The target is the DNA-binding protein H-NS.

Target sequence: MRNEHALEDRIKRVNRQLDDLRAQKRAVVIRQILAQLKKNGITLKDLKEARAAGIKSQSKSAPGKRMVAPKYRHPDTGETWSGRGRAPRWLVAAELGGASRNDYLIPA

Starting minibinder sequence: MSPEEIAENAELAEGLEFILMRMAKKPGVRETPYYKTLDSLSRRFMATVEELMEDGIARAAAANQ

This is the structural model for those sequences.
């Protein structure tokens, strides 16, 4: 009985270590991808500029008629997100810090 | 990796998607080896970022139990 709980605790610690190593491996993969992008002429600056330009281009769409209504709102800043596409940085960071996405839902 | 770093990498992956979308508008570009290489890298980048986000969300949910 006590030995079984000790083994379970050890398994949990090993599993946490494994998850950390997997995250480290994924970070290495990202660095390799960025290095290959640089070799192909795409720098971090190019990626950041393209994202900024792409977001600006999306905002030029006919607003109000074809915009998706916001579904989530940041309680402190008031920033919103439609729930479509990739989550904004503030929402991803909040979820990774332990918050539920449902805490930010805008009532219908 | 920190939540801020994961979010930053997600933004970089979006940047690459925008580059590919602009390239794909040009006739014949989607058939070039250069485009196909970037598209392959983009798919790997997005998949890796999504895995990081999913793992982080699962760990956060478990910690709140």
């Amino acid at each position: 009985m006590r030995n079984e709980h000790a083994l379970e605790d050890r398994i949990k610690r090993v599993n946490r270590q494994l998850d950390d190593l997997r995250a480290q491996k994924r970070a290495v993969v990202i660095r390799q991808i960025l290095a290959q992008l640089k070799k192909n002429g795409i720098t971090l600056k190019d990626l950041k500029e393209a994202r900024a330009a792409g977001i600006k281009s999306q905002s030029k769409s006919a607003p109000g008629k074809r915009m998706v209504a916001p579904k989530y709102r940041h309680p402190d800043t008031g920033e919103t997100w439609s729930g479509r596409g990739r989550a904004p940085r503030w929402l991803v960071a909040a979820e990774l810090g332990g918050a539920s996405r449902n805490d930010y839902l805008i009532p219908a | 990796m920190s939540p801020e770093e994961i979010a930053e990498n997600a933004e970089l992956a979006e940047g690459l998607e925008f580059i590919l979308m602009r390239m794909a508008k040009k006739p014949g570009v989607r058939e070039t080896p250069y485009y196909k290489t970037l598209d392959s890298l983009s798919r790997r980048f997005m998949a890796t970022v999504e895995e990081l986000m999913e793992d982080g969300i699962a760990r956060a949910a478990a910690a709140n139990q």

All structures and binding outcomes described here are computed predictions, and none has been measured experimentally.

The first design makes the replacements A7D/R44Y in the starting binder, where A7 on the first helix rests against target R89 and R44 on the second lies against target I33. It ranks far worse, and the start remains the working design. No reliable placement on the target is predicted, so there are no new contacts to examine and the fault cannot be assigned to either replacement.

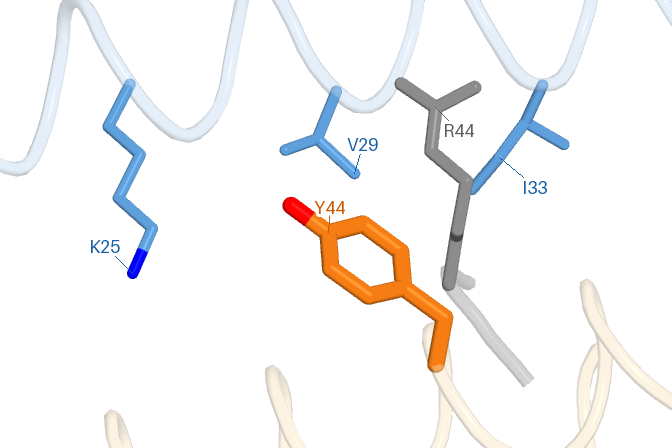
R44Y near target K25, V29 and I33, with the old side chain in gray, the new one in orange and target residues in blue. Here and below, any dashes link polar atoms that lie close in one sampled model; a bond that most other predictions lack is treated as absent in the text.

A10Y/E11D alters neighbors on the binder's first helix. A10 only grazes target R86, while E11 lies against target R51 and forms salt bridges with it and R89. The pair ranks better and becomes the working design. Y10 lies against target R86 and R89 and hydrogen bonds to the backbone of A87. D11 keeps both salt bridges and now also packs against R89. Elsewhere, binder I57 meets target L96, and binder E14 stops packing against R51. The tyrosine plausibly offers a broad face to the arginines while the shorter acid preserves the charge pairing, though their contributions cannot be separated.

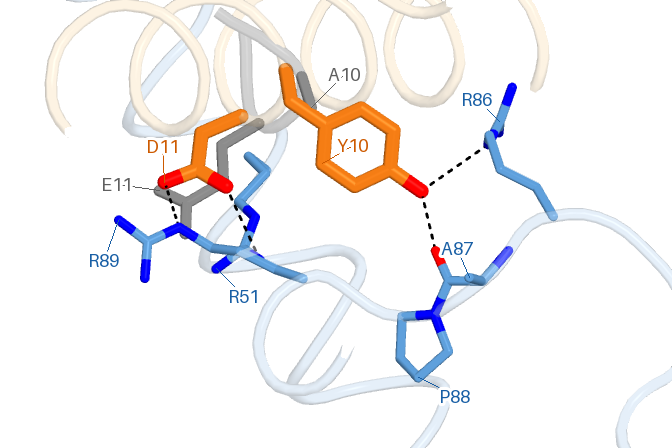
A10Y and E11D with target R51, R86, A87, P88 and R89.

In N9D/F18S, the binder exchanges an asparagine that touches target I30 and a phenylalanine that spreads across target A50, R51, G54, I55 and Q58. The result ranks worse and is set aside. D9 still touches I30, but S18 reaches only A50, while binder P3 and L12 gain contact with target L96 and L34, respectively. The cost could come from the reduced coverage, from a charge beside the nonpolar I30, or from adding two residues that support a helix poorly.

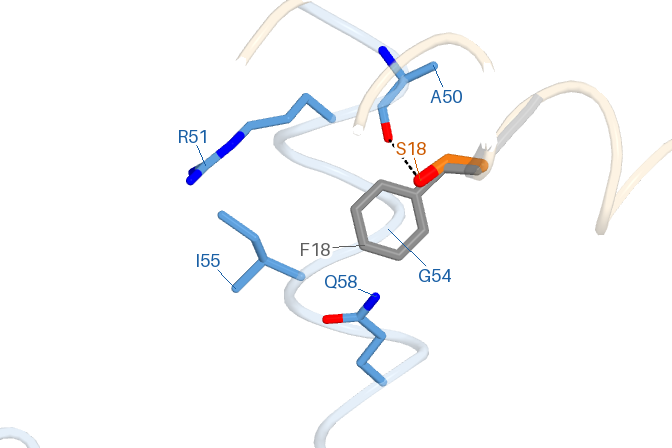
F18S with target A50, R51, G54, I55 and Q58.

N9V changes only the binder asparagine beside target I30. This design also ranks worse than the working design, so N9 stays. Valine keeps the I30 contact and binder Y10 gains one with target V92, neither of which explains the decline. One possibility is that valine, which branches right next to the backbone, fits this turn of helix poorly.

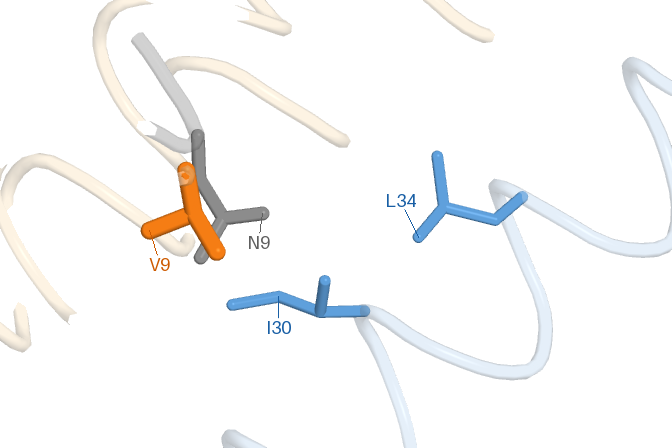
N9V beside target I30 and L34.

R44P puts proline into the binder's second helix, in place of the arginine that leans on target I33. The ranking is essentially unchanged, and the replacement is not kept. P44 still meets I33. Binder F45 and V49 pick up target L37 and I30, respectively, while binder L41 loses I33 and binder I57 loses L96. Proline usually disturbs a helix, so its tolerance is notable and suggests that the arginine side chain contributes little here.

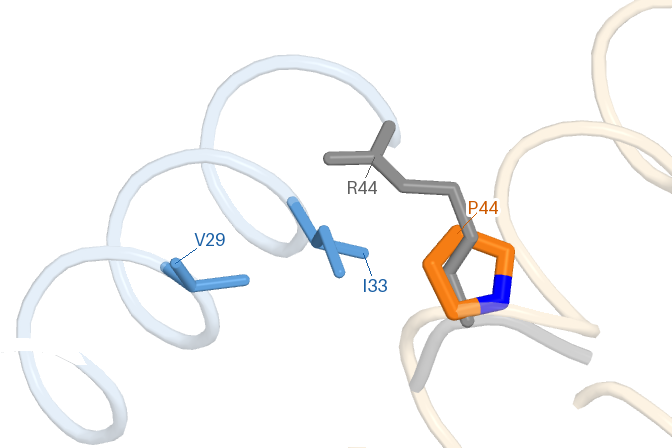
R44P next to target V29 and I33.

Binder M46 lies against R86 in a target loop, and M46Y gives it an aromatic ring. The design ranks worse, and methionine is retained. Y46 touches target G85 instead of R86. Binder E17 loses its salt bridge to R86, Y10 its hydrogen bond to target A87, and I6 its contact with target L96, although binder E14 again packs against target R51. The stiff, bulky ring probably cannot follow the arginine as methionine does, which would unsettle the other contacts with this loop.

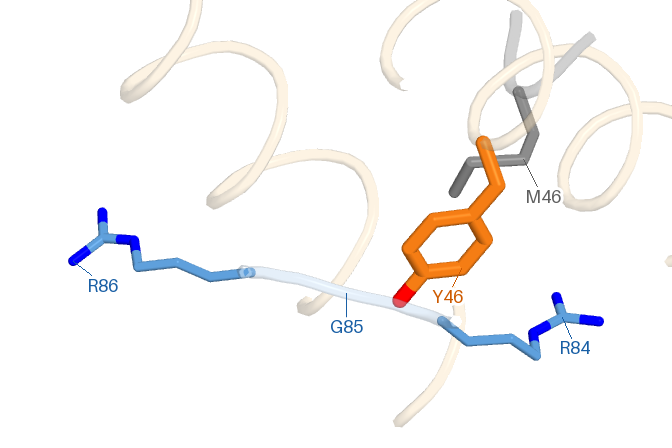
M46Y with target R84, G85 and R86.

M46Q/L52D replaces the same methionine, the partner of target R86, along with binder L52, which sits against target A23 and R26. This combination ranks far worse and is dropped. The prediction settles on no dependable complex. Both replacements put polar groups where nonpolar side chains met the target, and either or both could be responsible.

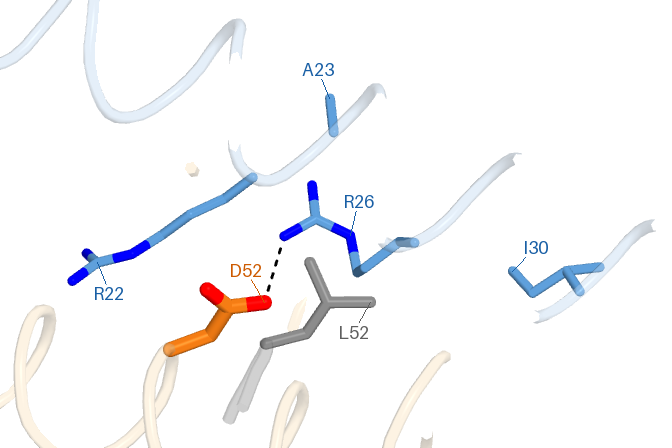
L52D among target R22, A23, R26 and I30.

A7S adds a hydroxyl to a binder alanine that, in the working design, only brushes target R89. The two designs rank about level, so alanine remains. Serine makes the same marginal contact, presumably because it is too short to reach any more of the target.

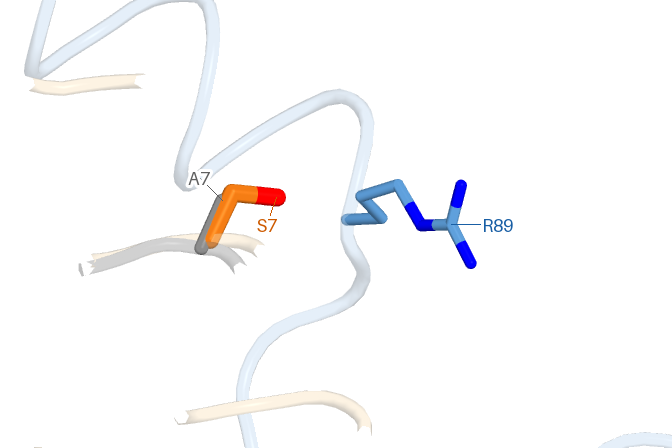
A7S beside target R89.

I19Q/R44L involves both binder helices: I19 nestles against target I42, D46 and A50, and R44 against target I33. A far worse ranking follows, and the working design stands. The variant has no trustworthy predicted position on the target. Since position 44 accepts even proline, suspicion falls on the polar amide entering the largely nonpolar site of I19, but that replacement is not tested alone.

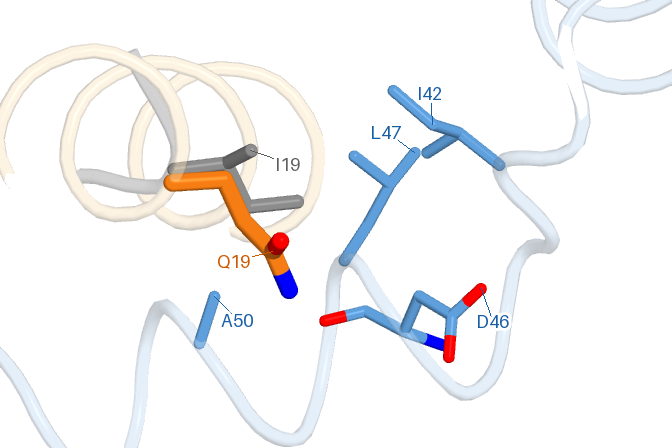
I19Q, overlaid on the working design's pose, with target I42, D46, L47 and A50.

M53I swaps one nonpolar side chain for another where the binder's second helix meets target V92. It ranks better and joins A10Y/E11D in the working design. I53 keeps the V92 contact, binder Y10 now reaches V92 too, and binder E50 forms a salt bridge with target R86, while binder L52 loses target A23. The more compact isoleucine may let its neighbors settle closer to this part of the target.

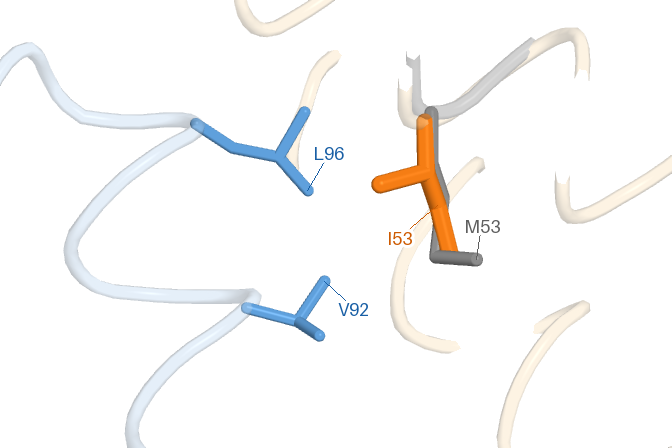
M53I with target V92 and L96.

Near the binder's amino terminus, I6Y enlarges a side chain that rests on target L96. The design ranks worse, and isoleucine is kept. Y6 still touches L96, and binder A60 and R59 gain packing against target L96 and D19, respectively. Binder Y10, however, loses both its hydrogen bond to target A87 and its contact with V92. A second large ring one helical turn away may push Y10 from its preferred position.

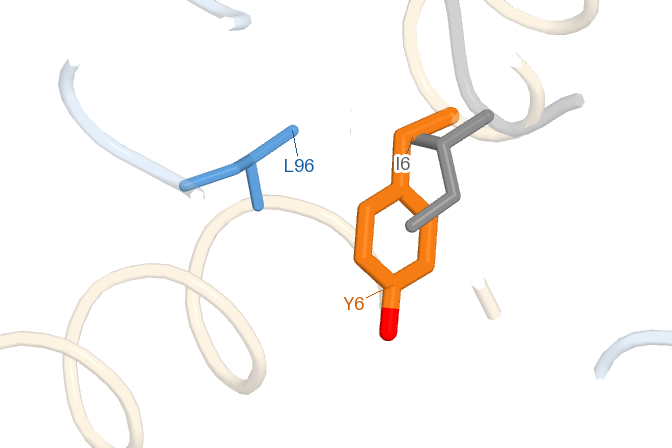
I6Y against target L96.

A7L lengthens the binder alanine that now lies just within reach of target R89 and L96. The ranking is better, and the working design becomes A7L/A10Y/E11D/M53I. Leucine fits against R89, V92, A93 and L96, which line one face of a target helix. It appears to fill a mostly nonpolar space that alanine and serine are both too small to occupy.

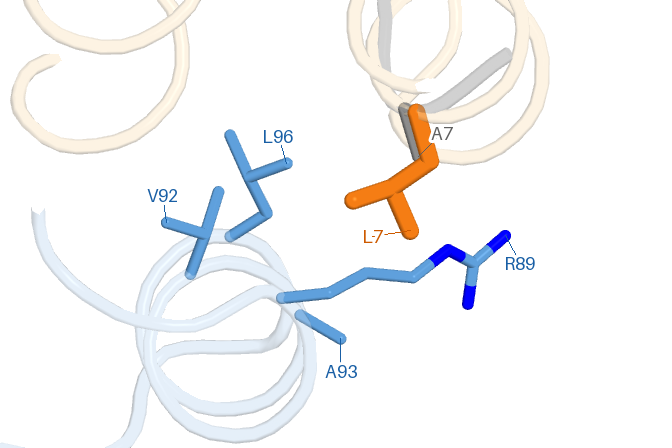
A7L with target R89, V92, A93 and L96.

N9L/R22L introduces leucines at binder N9, which touches target I30, and R22, which skims target A50. This makes no appreciable difference to the ranking, and neither is carried forward. L9 keeps the I30 contact, whereas L22 finds no consistent partner. Binder F18 shifts, gaining target A53 and losing R51, I55 and Q58. The added nonpolar surface seems to find little new to cover, although opposing effects could be hidden within the pair.

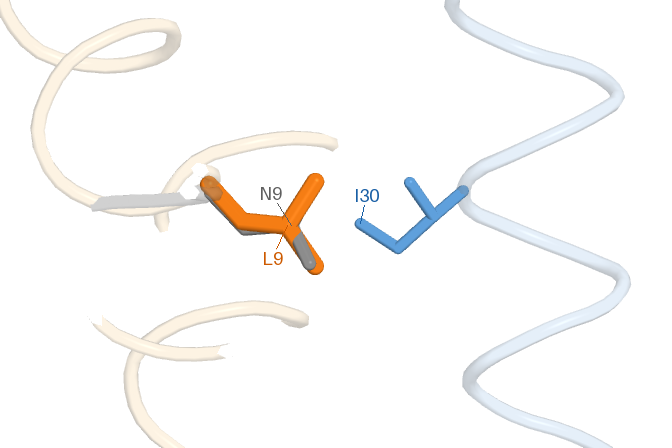
N9L beside target I30.

E51D shortens a binder acid that lies along target R26 and forms a salt bridge with it. The design ranks about the same, leaving glutamate in place. D51 preserves both interactions. Binder D55 also pairs with R26, while binder R59 loses its hydrogen bond to the backbone of target D19. This site apparently accepts a negative charge at either length.

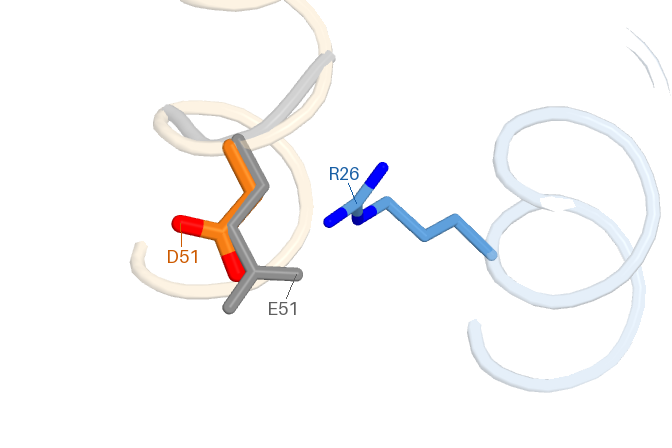
E51D facing target R26.

F18E substitutes an acid for the binder ring that covers target A50, R51, G54, I55 and Q58. The ranking scarcely moves, and the working design keeps phenylalanine. E18 touches only A50 and G54, so the ring's broad contact seems to matter less than its extent suggests. Losing the ring is therefore unlikely to be the whole explanation for N9D/F18S, where D9 or serine's weaker preference for helices may have contributed.

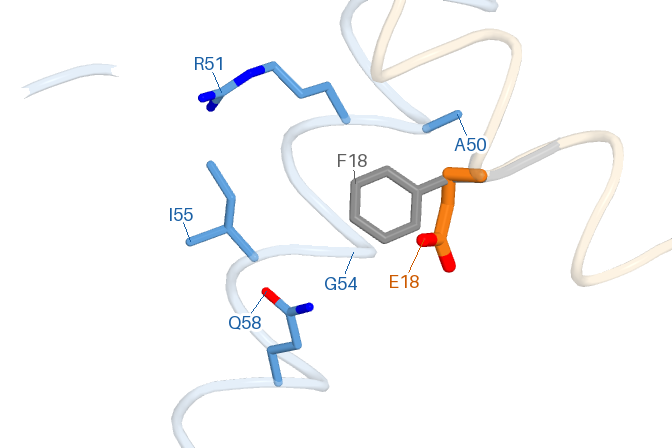
F18E with target A50, R51, G54, I55 and Q58.

N9L/L41I combines a replacement beside target I30 with one at binder L41, which contacts target I33, Q36 and L37. It ranks on a par with the working design and is not adopted. L9 again meets I30, and I41 holds Q36 and L37 but not I33. Binder F45 and L52 gain target L37 and I30, respectively. Toward the binder's ends, M1 loses target A27 and R59 its polar links to target D19 and D20. The nonpolar face seems able to repack, with gains roughly offsetting losses.

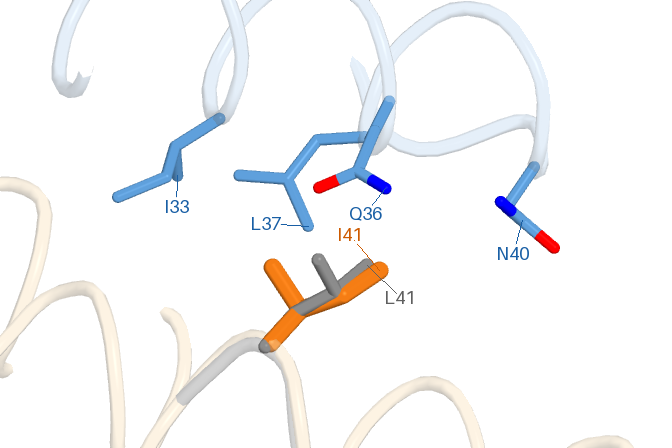
L41I among target I33, Q36, L37 and N40.

M46G removes the binder side chain that lies against target R86. The design ranks far worse and is discarded. No credible bound arrangement emerges from the prediction. Glycine offers nothing for the arginine to rest on and may also loosen the helix. Taken with M46Y, the result suggests that this position needs a long, flexible side chain.

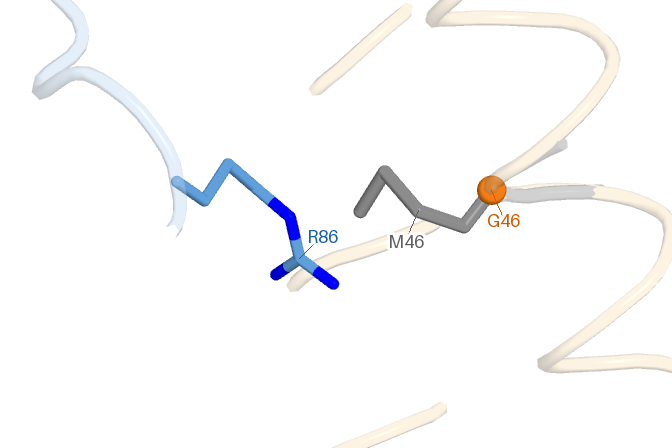
M46G, overlaid on the working design's pose, with target R86.

The best design of the series is A7L/A10Y/E11D/M53I, which ranks far better than the start and has a confidently predicted interface.

Final sequence: MSPEEILENYDLAEGLEFILMRMAKKPGVRETPYYKTLDSLSRRFMATVEELIEDGIARAAAANQ

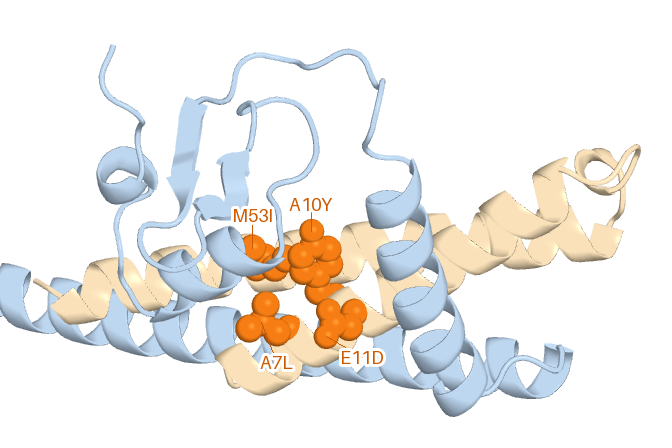
The whole final complex, with the target in pale blue, the binder in pale orange and the side chains of A7L/A10Y/E11D/M53I as orange spheres.

Against this target, the predictions favor a binder that fits closely to the loop and helix running from target R86 to L96. Single replacements support leucine at binder position 7, compact isoleucine at 53, isoleucine over tyrosine at 6, and methionine at 46. Binder Y10 and D11 are favored as a pair, the ring lying against target R86 and R89 and the acid bridging target R51 and R89. Binder E14, E17, E50 and E51 also pair with target arginines, and either acid serves at 51.

The rest of the modelled interface is largely nonpolar, with binder L12, L16, I19, L38, L41 and F45 covering the target from I30 to A50, and binder L52 lying along target R26. Keeping these hydrophobic appears prudent, though most are never varied and the evidence against polar residues at 19 and 52 comes only from paired replacements. Binder positions 18 and 44 each tolerate a drastic replacement despite touching the target. The predictions disfavor valine at binder position 9, tyrosine at 6 or 46 and, most strongly among single replacements, removal of the side chain at 46.